# Mutating an antibody Fv against a winged helix-turn-helix protein

The target was a winged helix-turn-helix domain-containing protein from a Deltaproteobacteria bacterium, possibly a single domain of it.

Target sequence: MNLKRAILLEYRRVHDASPAAPYLHARDGLAARLGVAYEALAAHVKELEQGRFLHWKAQDLYKLSPRGLRVTADPTELEREFPEE

Starting Fv: VH: EVQLVQSGAEVKKPGSSVKVSCKASGGSFRNYATSWVRQAPGQGLEWMGVIISFGGLTNYAQKFQGRVTITADESTSTAYMELSSLRSEDTAVYYCARIDLDGDSNSAFDYWGQGTLVTVSS VL: NFMLTQPHSVSESPGKTVTISCTRSSGKIRNHRLQWYQQRPGSAPTTVIYDGSKRASGVPDRFSGSIDSSSNSASLTISGLKTEDEADYYCQSYDTDVNVDVFGGGTKLTVL

Predicted complex (target, then binder):
Amino acid sequence: MNLKRAILLEYRRVHDASPAAPYLHARDGLAARLGVAYEALAAHVKELEQGRFLHWKAQDLYKLSPRGLRVTADPTELEREFPEE
Amino acid sequence: EVQLVQSGAEVKKPGSSVKVSCKASGGSFRNYATSWVRQAPGQGLEWMGVIISFGGLTNYAQKFQGRVTITADESTSTAYMELSSLRSEDTAVYYCARIDLDGDSNSAFDYWGQGTLVTVSS
Amino acid sequence: NFMLTQPHSVSESPGKTVTISCTRSSGKIRNHRLQWYQQRPGSAPTTVIYDGSKRASGVPDRFSGSIDSSSNSASLTISGLKTEDEADYYCQSYDTDVNVDVFGGGTKLTVL
């Protein structure tokens, strides 16, 4: 499983379900949705934010950046940047 | 325009509690992260804690854990900070400050309340 | 769990350039989540620089921010110094390990 891909797709789901408040807590919300301990996600979330795929808002709260929105909206770009496997 | 207006100055005795309010106007309060920052006379800025209006998550600086409670009332667009077991060293100006969760890329406290002086004396 | 260390005070004459440093005690300093605030006496702080080098709205071009990786420090530089720049200046960043905001100790700028 490409965890970065899975993380971005969860934030895409949050964005699509709630465009006016497209935020998700990484420690509590994201970890629960993926069924993975936050300790396994933390470095990936940080790297996605450093790569400008996620925007940090406050505490552990993030949303998709414009780059994250583009990559999750385009299956070809998503596979190129974050291949399954 | 975003504006944060705090409650007035207070004089308190040691051992009591104080609750300072911070009323927001403008913007969407649901999308605020509101922090509380204090400044003792002649001293620097000290972060106390935060509430994220969306979902109500709070976090506190370890120094204040157990003594501070931060809450928000979305219906009045008001955040509150309550500090208990007051001591003379809690004499300070208390500020509320926000991060706009709708903002694209910044983590700055872009609007600050005017400050509330809390004096703790016998 | 890091600290941001600033000089207690700096002074310089009008028209000159001053630099205020902000040194991070542990972990790498980055532009990301690094802010500078100005506080005039009796007033709340206001943002001058965010994300290390971006000026807040209405802030003059003579204010600039930068990072020096070798000293693990950030700098606020004010050129063409004016008497109205006399204020306290604070750097601030965020500790992602414990999810708290961290302020530097503050620097009093005197314009002589």

The site spanned target strand residues including W56, K57, A58 and L61, loop residues including Y23, H25 and Q59, and E49 on a helix. Numbering runs sequentially along each chain, without an antibody scheme. All structures and outcomes here were computed, with no measurements behind them.

## Round 1: light-chain R30->K

Light-chain R30, in CDR-L1, only grazed target Q50. Set against the starting design, the lysine variant was a weaker predicted binder and was dropped. It could not be placed reliably on the target, so the cause stayed unclear, although keeping the positive charge was apparently not enough.

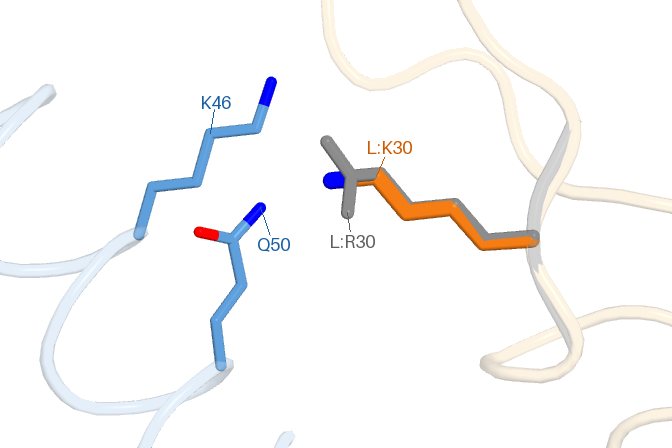
Light-chain R30->K laid onto the earlier pose near target K46 and Q50, with the old side chain gray, the new one orange and target residues blue. Each close-up shows one of several predicted models, with close polar atoms joined by dashes; only those that persist from model to model count as bonds in the text.

## Round 2: heavy-chain S105->L

Heavy-chain S105, in CDR-H3, brushed target K57. With leucine there, predicted affinity held, and serine stayed. The leucine found no consistent partner, which suggested that its extra hydrophobic surface had nothing to bury against.

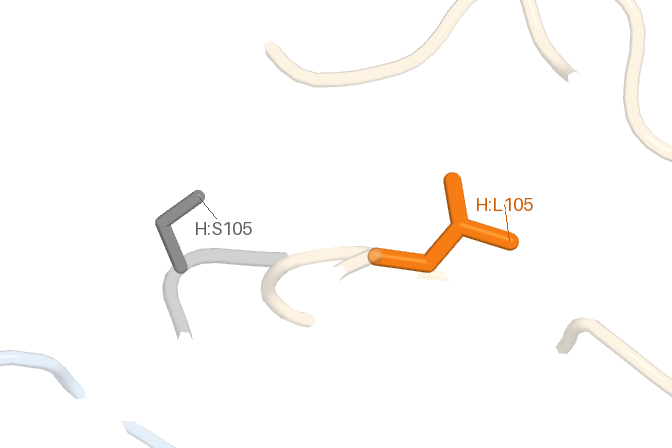
Heavy-chain S105->L, with the old binder laid onto the new pose.

## Round 3: light-chain R33->D

Light-chain R33, in CDR-L1, formed a salt bridge with target E49 and lay against W56. For modelled binding, aspartate was detrimental, and it was discarded. No dependable pose emerged, but a short acidic side chain would probably repel E49 and cover less of the tryptophan.

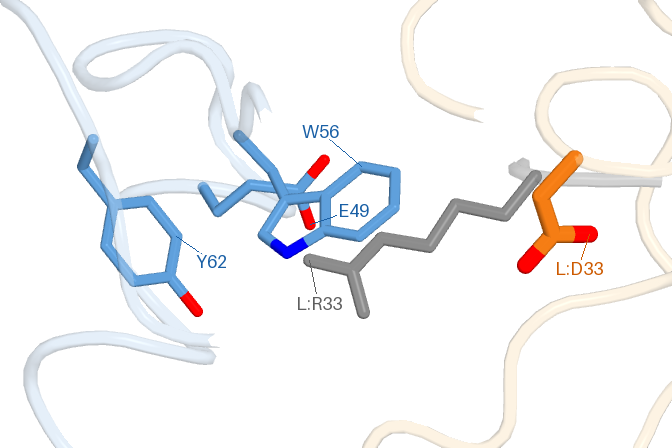
Light-chain R33->D with target E49, W56 and Y62.

## Round 4: heavy-chain S107->G

Heavy-chain S107, in CDR-H3, rested against target W56. Glycine, placed in the running best, shifted predicted binding very favorably and was carried forward. It only skimmed target W56 and K57, so direct contacts did not explain the gain. Removing the side chain may have let the loop settle more comfortably along the target strand.

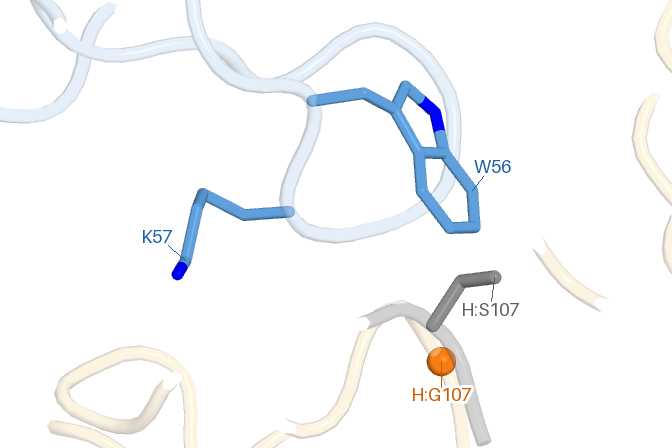
Heavy-chain S107->G with target W56 and K57.

## Round 5: heavy-chain G55->L

Heavy-chain G55, in CDR-H2, had no stable contact with the target. Bottom line on leucine: improved predicted binding, and a new running best.

The leucine packed against target L61, a hydrophobic pairing that plausibly helped. Heavy-chain N31 also gained packing with target A21 and Y23, and heavy-chain I99 with A58, while light-chain N99 lost its backbone hydrogen bond to target Q59. Some of the benefit may therefore have come from a wider adjustment.

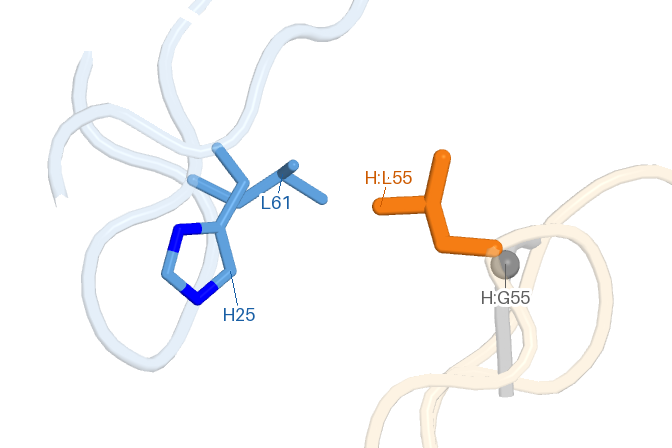
Heavy-chain G55->L with target H25 and L61.

## Round 6: light-chain H32->K

Light-chain H32, in CDR-L1, hydrogen-bonded to target E49 and touched both it and W56. The lysine variant was predicted to bind about as well as the running best and was not kept.

Lysine made a salt bridge with E49 but left W56. Heavy-chain N106 and G107 also lost hydrogen bonds to target K57, so gains and losses may have cancelled.

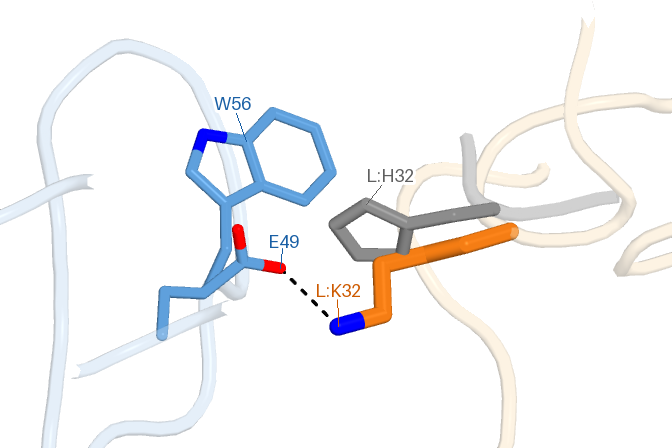
Light-chain H32->K with target E49 and W56.

## Round 7: heavy-chain I99->V

Heavy-chain I99, in CDR-H3, sat against target A58. After the trim to valine, computed affinity held, and isoleucine stayed. Valine hardly reached target K57 and A58, while light-chain D101 gained a hydrogen bond to target Q59. The lost packing was probably minor or compensated.

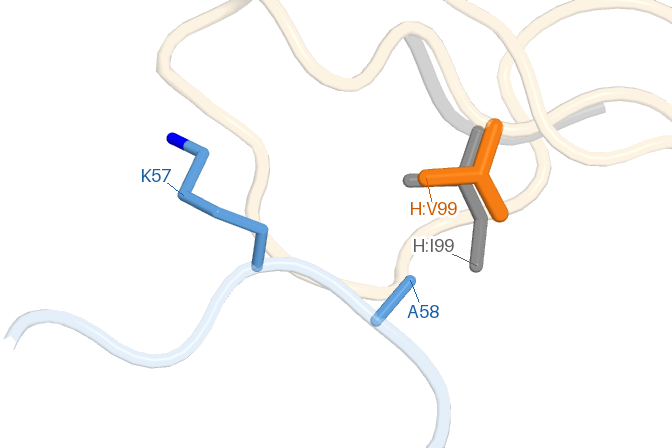
Heavy-chain I99->V with target K57 and A58.

## Round 8: heavy-chain D102->Y

Heavy-chain D102, in CDR-H3, hydrogen-bonded to target Y23. For predicted binding, tyrosine was severely detrimental, and it was rejected.

It gave up Y23 to pack against target A20 and bond to that residue's backbone. Heavy-chain N31 meanwhile lost its contacts with target A20, A21 and Y23. The bulky ring likely displaced a useful neighbor as well as removing a well-matched polar interaction.

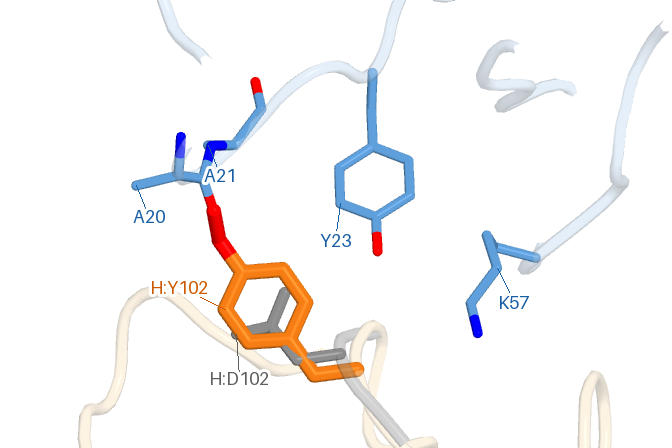
Heavy-chain D102->Y with target A20, A21, Y23 and K57.

## Round 9: light-chain Y94->A

Light-chain Y94, in CDR-L3, lay against target W56 and Q59 and hydrogen-bonded to the backbone of Q59 and D60. Putting alanine into the running best shifted modelled binding unfavorably, so tyrosine stayed.

Alanine kept only the W56 contact. Heavy-chain contacts rearranged, with both gains and losses, but apparently could not make up for the missing ring and hydroxyl.

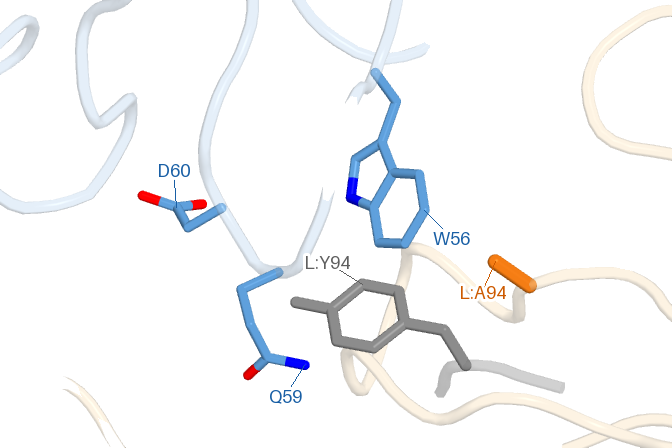
Light-chain Y94->A with target W56, Q59 and D60.

## Round 10: light-chain T96->D

Light-chain T96, in CDR-L3, hydrogen-bonded through its backbone to target R27. The verdict on aspartate was improved predicted binding, and it joined the running best.

The backbone bond persisted, light-chain N99 gained a hydrogen bond to the backbone of target D60, and light-chain H32 slipped off target W56. A negative charge in the neighborhood of R27 may have helped, although no salt bridge appeared.

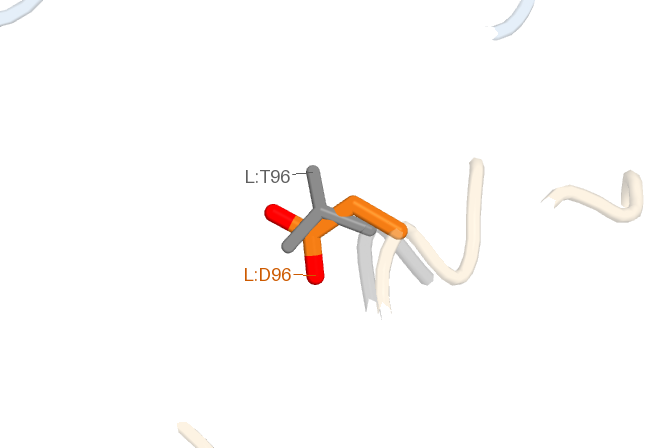
Close-up of light-chain T96->D.

## Round 11: light-chain Y94->W

Light-chain Y94 still combined packing against target W56 and Q59 with bonds to the Q59 and D60 backbone. The tryptophan variant was a weaker predicted binder than the running best and was set aside.

Tryptophan preserved the packing and the Q59 bond, but both it and light-chain N99 lacked the bond to D60. The larger ring probably could not reproduce the placement of tyrosine's hydroxyl.

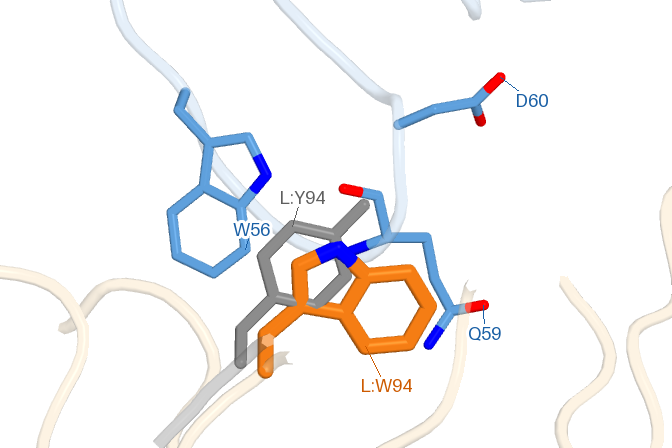
Light-chain Y94->W with target W56, Q59 and D60.

## Round 12: light-chain Y94->L

Leucine next replaced the same light-chain tyrosine, the partner of target W56, Q59 and D60. As a result, predicted affinity decreased sharply, and tyrosine was retained.

Leucine packed against W56 and Q59 without the hydrogen bonds. Light-chain D96 and N99 lost contacts with target R27, although D96 gained a salt bridge to target K46. Alanine had also lacked the hydroxyl, so the steeper fall may have reflected this disturbance of CDR-L3.

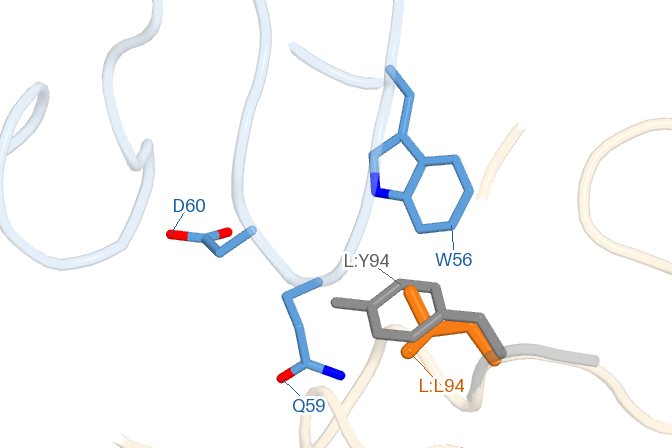
Light-chain Y94->L with target W56, Q59 and D60.

## Round 13: heavy-chain G107->S

By now, heavy-chain G107 shared a backbone-to-backbone hydrogen bond with target K57. Restoring serine was detrimental to computed binding, so glycine stayed.

Serine kept that bond and added packing against target W56, yet light-chain N99 lost its contacts with target R27 and D60. As in round 4, even a small side chain here seemed to compromise the wider fit.

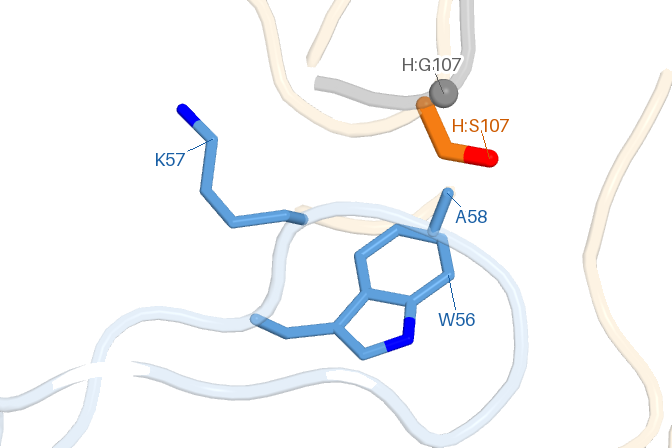
Heavy-chain G107->S with target W56, K57 and A58.

## Round 14: heavy-chain G103->N

Heavy-chain G103, in CDR-H3, used its backbone to hydrogen-bond to target K57. Asparagine left predicted binding where it was and was not adopted. The bond survived, and light-chain H32 regained contact with target W56. The swap was probably tolerated because the K57 interaction ran through the binder's main chain.

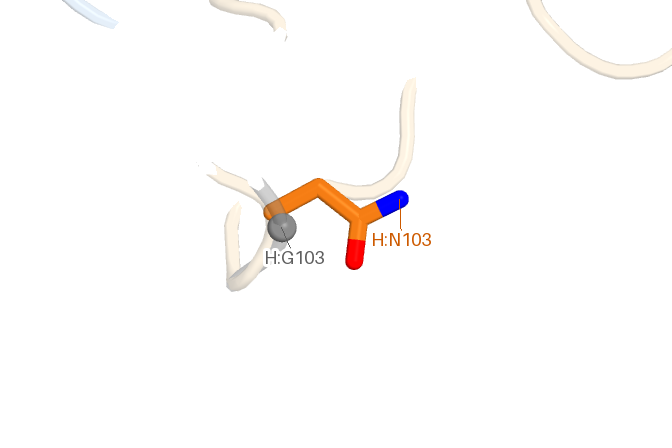
Close-up of heavy-chain G103->N.

## Round 15: light-chain H32->Q

In the running best, light-chain H32 hydrogen-bonded to target E49. Bottom line on glutamine: predicted binding was essentially unaffected, and histidine stayed.

Glutamine made only glancing contact with E49, while light-chain D96 gained a salt bridge to target K46 and light-chain D101 a hydrogen bond to target Q59. Together with round 6, this suggested that the histidine's bond was replaceable.

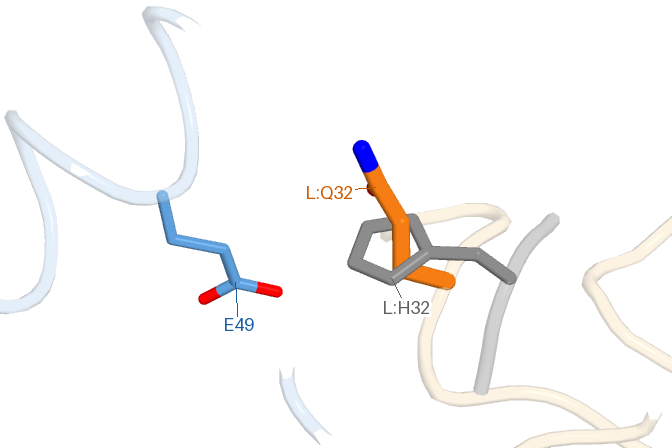
Light-chain H32->Q with target E49.

## Round 16: heavy-chain L57->S

Heavy-chain L57, in CDR-H2, leaned on target H25. With serine in its place, predicted affinity increased, and the mutation was kept.

Serine maintained the packing and added a hydrogen bond to H25, so a small hydroxyl likely suited the polar imidazole better. The gain came even though heavy-chain N31 lost contact with target Y23 and heavy-chain L55 with target L61, which cautioned against crediting round 5 to that leucine pairing alone.

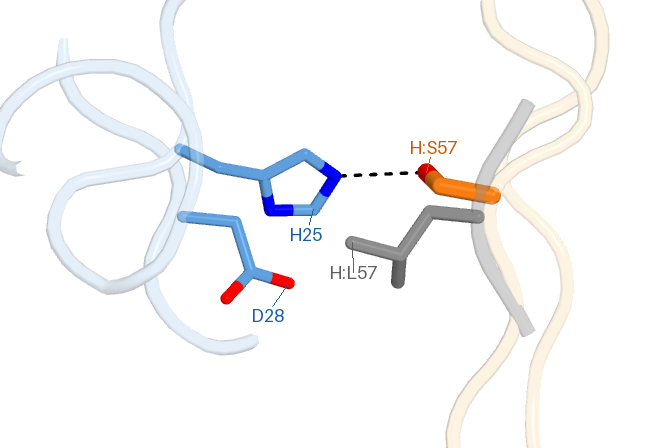
Heavy-chain L57->S with target H25 and D28.

## The overall best design

The best design carried heavy-chain G55->L + L57->S + S107->G and light-chain T96->D. It was predicted to bind far better than the start, with a confidently modelled interface.

Final Fv: VH: EVQLVQSGAEVKKPGSSVKVSCKASGGSFRNYATSWVRQAPGQGLEWMGVIISFLGSTNYAQKFQGRVTITADESTSTAYMELSSLRSEDTAVYYCARIDLDGDSNGAFDYWGQGTLVTVSS VL: NFMLTQPHSVSESPGKTVTISCTRSSGKIRNHRLQWYQQRPGSAPTTVIYDGSKRASGVPDRFSGSIDSSSNSASLTISGLKTEDEADYYCQSYDDDVNVDVFGGGTKLTVL

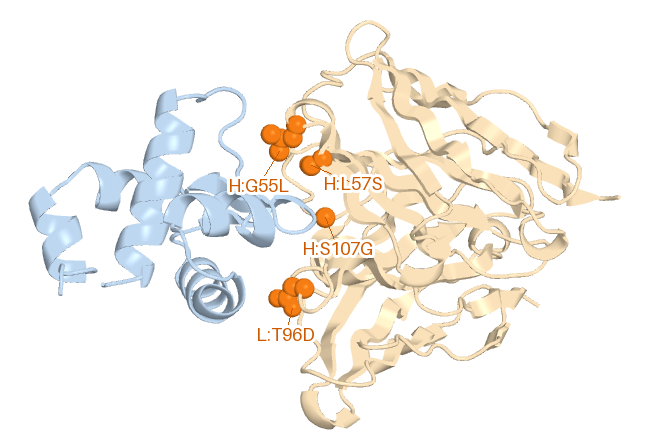
The whole final complex, with the target pale blue, the binder pale orange and side chains that differ from the start as orange spheres.

## What this target wants from a binder

The predictions favored keeping tyrosine at light-chain 94, for packing against target W56 and Q59 and bonding to the Q59 and D60 backbone. They also favored arginine at light-chain 33 opposite target E49, and aspartate at heavy-chain 102 opposite target Y23, though each faced only one drastic replacement. Heavy-chain V50, I52, F54 and L101 supplied hydrophobic packing but were never varied.

Around that core, the models preferred glycine at heavy-chain 107 beside the target strand, leucine at heavy-chain 55, serine at heavy-chain 57 facing target H25, and aspartate at light-chain 96. Light-chain 32 and heavy-chain 99, 103 and 105 tolerated the substitutions tried without benefiting.

The predictions argued against reversing the charge at light-chain 33, shortening light-chain R30 to lysine, putting a bulky ring at heavy-chain 102 or restoring serine at heavy-chain 107. They also disfavored trading light-chain Y94 for side chains that kept its packing but not all of its hydrogen bonds.